The target is an antibiotic biosynthesis monooxygenase from an Actinomycetes bacterium, or possibly one domain of it. Its site spans part of a helix and the neighbouring strand. The binder is a 125-residue nanobody, numbered sequentially along its chain. Every structure and outcome here comes from prediction, and none has been measured.

Target sequence: MFALVVRFELRPEAVDDFDSLTSRTLAGIRADEGGTLLYVAARIADAPCSRVFMEIYSDRDAFDTHEQSSHTRRFLAERETMIESYRVEFLEPIDGKFPTW

Starting nanobody: QVQLVESGGGSVQAGGSLRLSCAASGTTLGIQLYGWFRQAPGKEREGVAALAKASGRTYYADSVKGRFTVSLDNAKNTVYLQMNSLKPEDTALYYCAASLIGTRRALEPDKYDYWGQGTQVTVSA

Initially, the binder's CDR1 rests on target F2, Y86, V88 and F90. CDR2 meets the helix at L76 and E80, while CDR3 follows the strand from E84 to R87. Each step edits the reference, the best design so far. Edited positions are always the binder's.

## Step 1: Positions 59, 102 and 105

What follows from Y to K at position 59, G to V at 102 and R to H at 105? Y59 hydrogen-bonds to target E80, G102 pairs backbones with target Y86, and R105 forms a salt bridge with target E84.

Computed binding goes far down. No reliable pose emerges, so the contacts cannot tell us why.

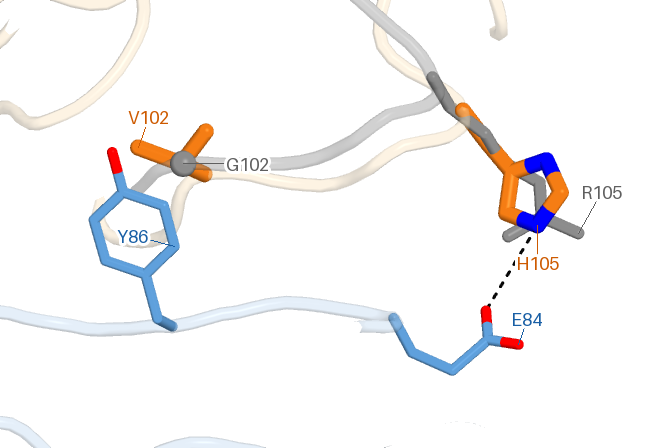
G to V at 102 and R to H at 105 beside target E84 and Y86, with old side chains gray, new ones orange and target residues blue. Here and below, any dashes link polar atoms that lie close in one sampled model; the text follows the consensus of the predictions, so the two can differ.

## Step 2: Positions 57 and 104

How do R to G at position 57 and R to K at 104 fare? R57 lies against target E80, while R104 bridges to target E84 near the like-charged R11.

This design is expected to be a weaker binder. G57 makes no lasting contact, and K104 loses the salt bridge while remaining near R11. Either loss could matter.

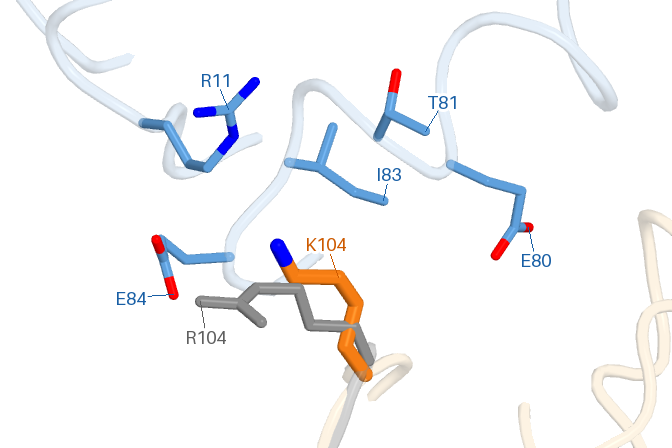
R to K at 104, with target R11, E80, I83 and E84.

## Step 3: Positions 55, 57 and 102

What about S to Y at position 55, R to N at 57 and G to Y at 102? S55 touches target L76 and hydrogen-bonds to E80, which R57 also touches. G102 offers only its backbone bond.

Computed binding stays about level. Y55 trades the hydrogen bond for contact with target A77, N57 bonds to E80, and Y102 covers target I83, S85 and Y86. Gains and losses may cancel.

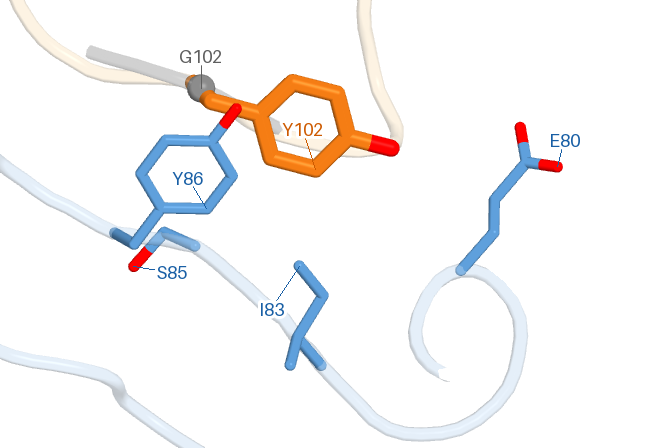
G to Y at 102, with target E80, I83, S85 and Y86.

## Step 4: Positions 32, 57 and 102

Where do Q to L at position 32, R to N at 57 and G to W at 102 lead? Q32 rests on target Y86 and V88, R57 on E80, and G102 bonds to the Y86 backbone.

The design is superior by the score and becomes the reference, with all three edits. L32 adds target R87, and N57 hydrogen-bonds to E80. W102 keeps the backbone bond and spreads across target E80, I83, S85 and Y86. Burying more nonpolar surface plausibly helps, though no edit is isolated.

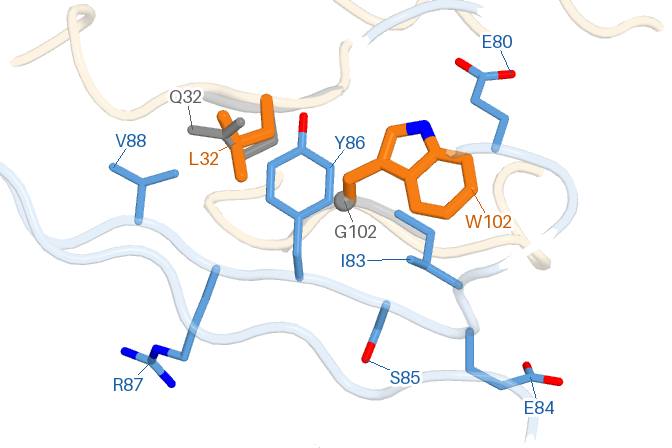
G to W at 102 and Q to L at 32, with target E80 and I83 through V88.

## Step 5: Positions 32 and 104

What comes of L to N at position 32 and R to F at 104? L32 covers target Y86, R87 and V88. R104 leans on target R11, I83 and E84, bonding to the E84 backbone.

Computed binding drops steeply. N32 reaches only Y86, and F104 only E84. A polar amide probably suits the greasy patch poorly, and phenylalanine cannot complement an acid.

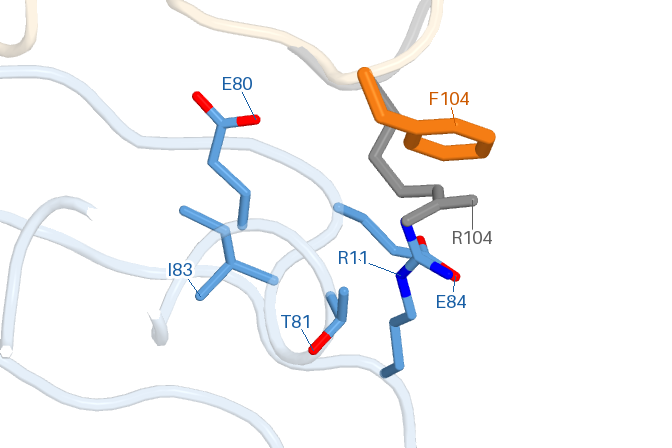
R to F at 104, with target R11, E80, I83 and E84.

## Step 6: Positions 29 and 103

Do L to F at position 29 and T to S at 103 change anything? L29 sits on target F2 and F90, while T103 grazes E84 and S85.

By the score, the two designs are about even. F29 adds target R60, S103 stays marginal, and binder L32 loses R87. An extra contact need not bring a net gain.

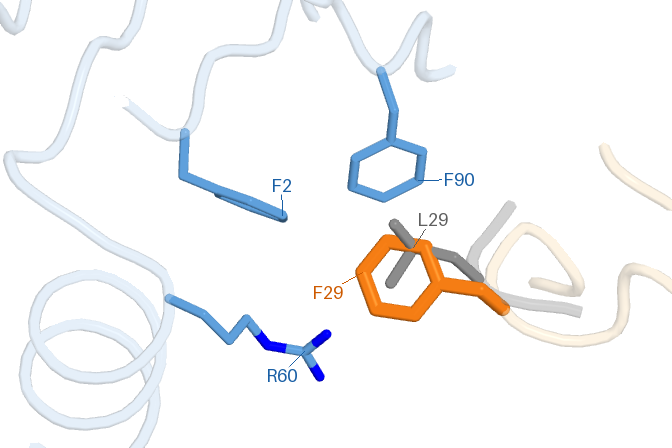
L to F at 29, with target F2, R60 and F90.

## Step 7: Positions 32 and 102

What is the effect of L to H at position 32 with W to F at 102? L32 spans target Y86 to V88, and W102 covers E80, I83, S85 and Y86.

We expect a much weaker binder. H32 loses R87 and F102 loses S85. These modest changes hardly explain so large a fall, though histidine's polarity and phenylalanine's smaller ring may contribute.

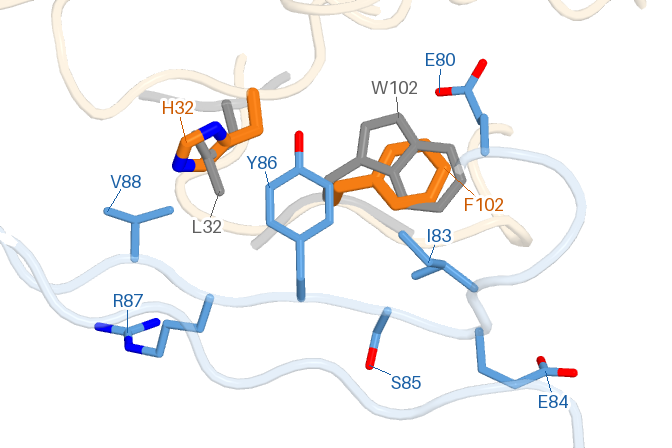
W to F at 102 and L to H at 32, with target E80 and I83 through V88.

## Step 8: Positions 29, 30 and 32

How does the design respond to L to K at position 29, G to R at 30 and L to T at 32? L29 touches target F2 and F90, G30 skims F90, and L32 covers Y86 to V88.

Computed binding goes down. R30 gains a salt bridge to target E89, but K29 leaves F2 and nears the positive R60, while T32 holds only Y86. Repulsion and lost packing likely outweigh the bridge.

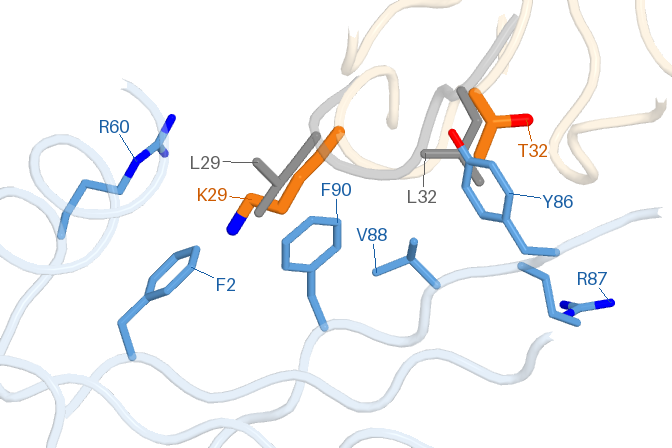
L to K at 29 and L to T at 32, with target F2, R60, Y86, V88 and F90.

## Step 9: Positions 32, 54 and 103

What happens with L to R at position 32, A to L at 54 and T to G at 103? L32 lies on target Y86 to V88. A54 brushes target L76, R79 and Y86, and T103 brushes E84 and S85.

The result is far inferior by the score, with no dependable pose. Arginine near target R87 might be repelled, but there are no contacts to confirm it.

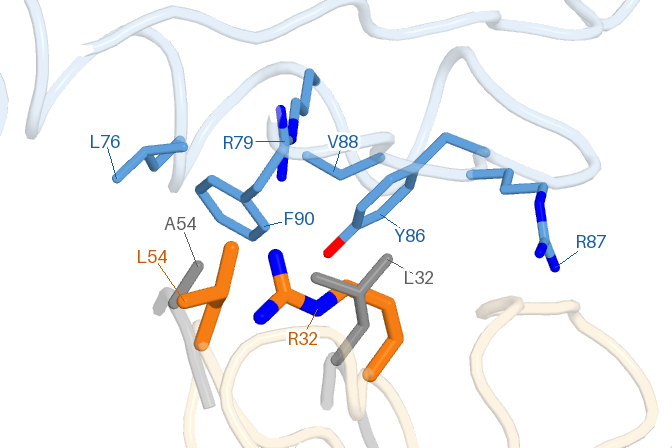
L to R at 32 and A to L at 54, with target L76, R79 and Y86 through V88.

## Step 10: Positions 29 and 59

Where do L to W at position 29 and Y to H at 59 leave us? L29 contacts target F2 and F90, and Y59 hydrogen-bonds to E80.

Computed binding hardly moves. W29 keeps only F90, and H59 scarcely reaches E80. Neither the F2 contact nor the tyrosine's bond seems essential.

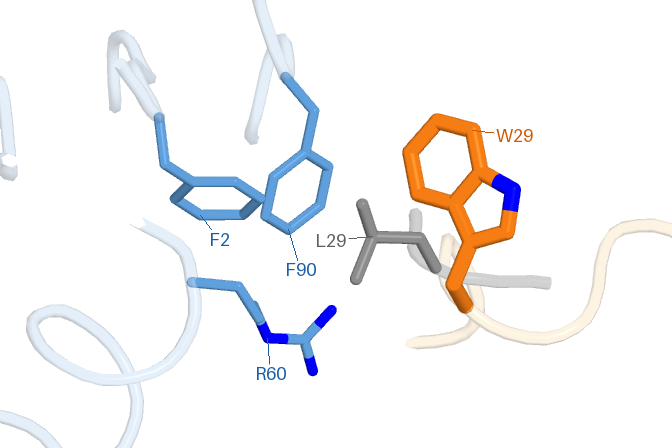
L to W at 29, with target F2, R60 and F90.

## Step 11: Positions 32 and 102

What do L to G at position 32 and W to G at 102 do? Together, the old side chains cover target E80, I83 and S85 through V88.

Computed binding falls sharply. G32 just grazes Y86, G102 retains only its backbone bond, and binder R104 loses its packing and backbone bond with E84. The two hydrophobic side chains probably anchor the interface, though their shares cannot be separated.

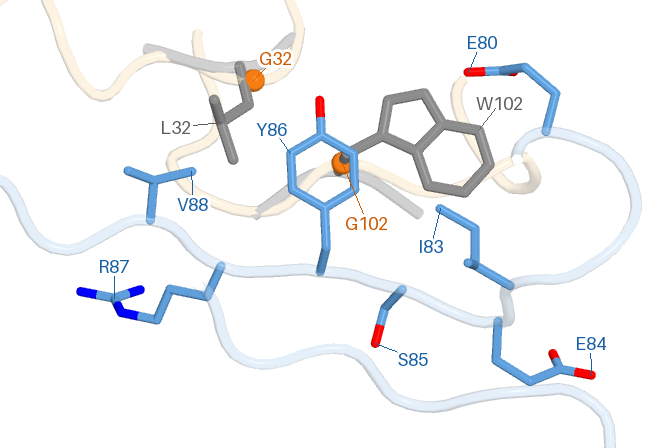
W to G at 102 and L to G at 32, with target E80 and I83 through V88.

## Step 12: Positions 59 and 100

How about Y to Q at position 59 and L to E at 100? Y59 hydrogen-bonds to target E80, and L100 lightly touches Y86, R87 and V88.

This is expected to be a stronger binder, so both edits enter the reference. Q59 has no stable contact, and E100 only skims R87 and V88. The contacts do not explain the gain, although E100 might feel a distant attraction to R87.

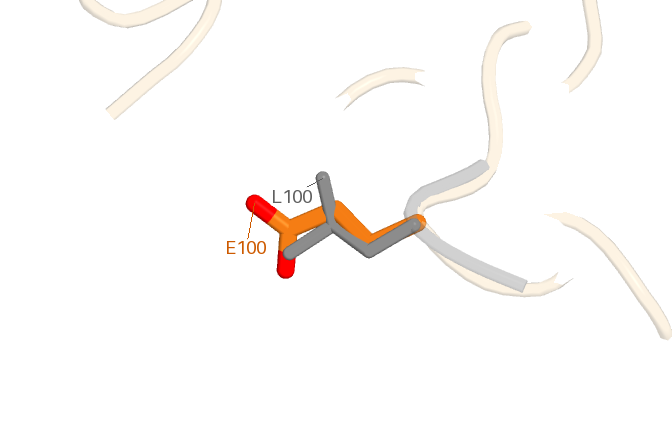
L to E at 100, with no target residue near enough to draw.

## Step 13: Positions 55 and 104

What results from S to K at position 55 and R to Y at 104? S55 hydrogen-bonds to target E80. R104 rests on target R11 and E84 and bonds to the E84 backbone.

By the score, this design is greatly inferior. K55 touches L76 instead, Y104 loses the backbone bond, and binder N57 and W102 stop packing against E80. The hold on both glutamates appears to loosen.

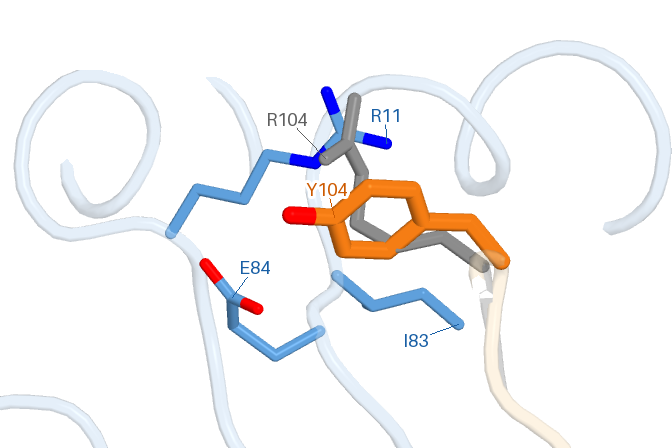
R to Y at 104, with target R11, I83 and E84.

## Step 14: Positions 29 and 30

Do L to I at position 29 and G to T at 30 matter? In the current reference, L29 rests on target F90 alone, which G30 skims.

Computed binding is essentially unchanged. I29 and T30 reproduce those contacts, which likely explains the tie.

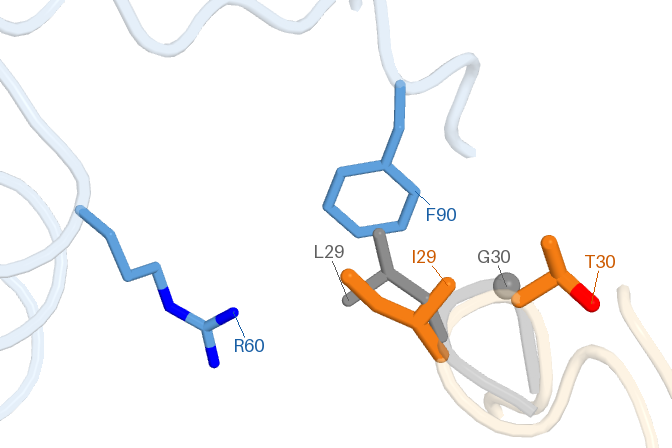
L to I at 29 and G to T at 30, with target R60 and F90.

## Step 15: Positions 29 and 55

How does L to F at position 29 combine with S to A at 55? L29 touches target F90, and S55 hydrogen-bonds to E80.

A weaker binder is expected. F29 adds target F2 and R60, while A55 touches L76 but cannot make the bond. Since F29 was tolerated in step 6, the missing hydroxyl is the likelier cause. Step 3 lost that bond without a net cost, but its other edits may have compensated.

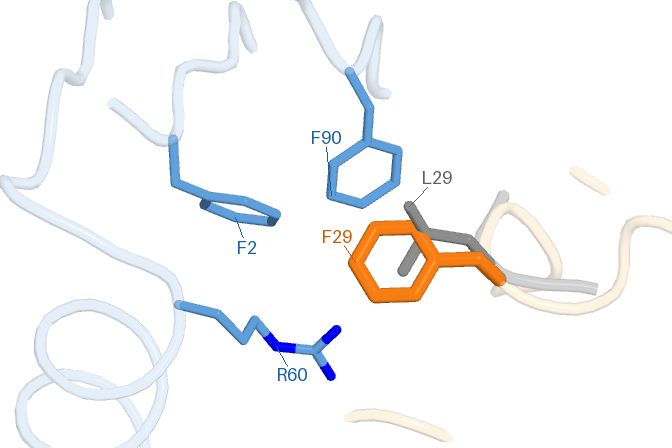
L to F at 29, with target F2, R60 and F90.

## Step 16: Positions 29 and 30

What should we expect from L to Y at position 29 and G to R at 30? L29 lies against target F90, and G30 hardly reaches it.

Computed binding goes up, and the reference takes both edits. Y29 keeps F90, and R30 forms a salt bridge with target E89. The bridge is a plausible contributor: unlike in step 8, it comes with L32 intact and no lysine near R60.

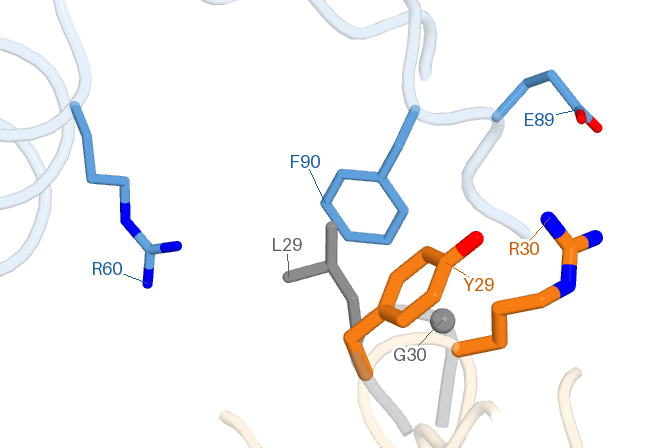
L to Y at 29 and G to R at 30, with target R60, E89 and F90.

## Step 17: Positions 32, 102 and 104

What follows from L to D at position 32, W to V at 102 and R to D at 104? L32 and W102 cover the target strand, and R104 holds target E84 by a salt bridge and a backbone bond.

Computed binding plunges, and no trustworthy pose remains. Lost hydrophobic cover and an acid placed near E84 are reasonable suspects.

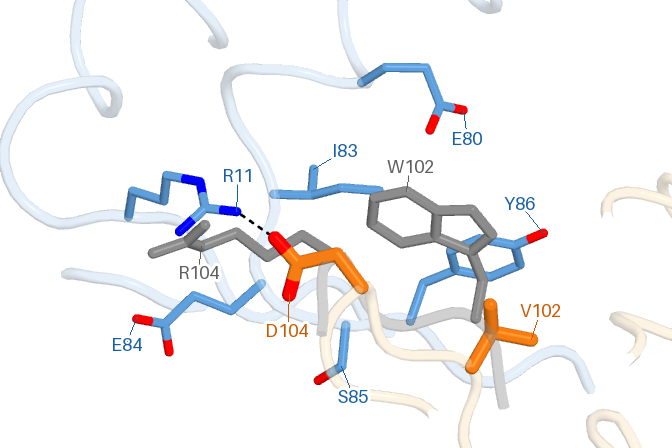
W to V at 102 and R to D at 104, with target R11, E80 and I83 through Y86.

## What this target wants

The overall best is the design from step 16, carrying Y29, R30, L32, N57, Q59, E100 and W102. It is expected to bind far more strongly than the start, and its interface is confidently predicted.

Final nanobody: QVQLVESGGGSVQAGGSLRLSCAASGTTYRILLYGWFRQAPGKEREGVAALAKASGNTQYADSVKGRFTVSLDNAKNTVYLQMNSLKPEDTALYYCAASEIWTRRALEPDKYDYWGQGTQVTVSA

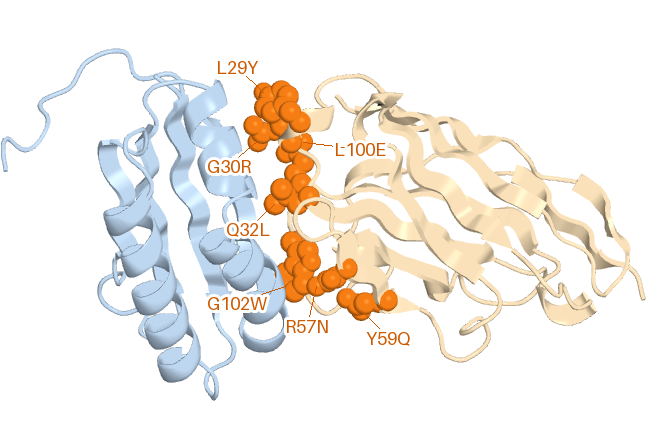
The final complex, with the target pale blue, the binder pale orange and side chains that differ from the start as orange spheres.

The predictions favor hydrophobic cover along the target strand: binder L32 over Y86 to V88, and the broad ring of W102 over E80, I83, S85 and Y86, with its backbone bonded to Y86. Around this core, they favor partners for the target's glutamates: hydrogen-bond donors S55 and N57 for E80, R104 for E84, and R30 for E89. Position 29 accepts various hydrophobic or aromatic side chains against target F90, and position 59 needs no direct contact.

The predictions argue against polar, charged or tiny residues at 32, shrinking W102, replacing R104, removing the small hydroxyl side chain at 55, and putting a positive charge at 29 near target R60. Because every step combines edits, each of these preferences remains an inference.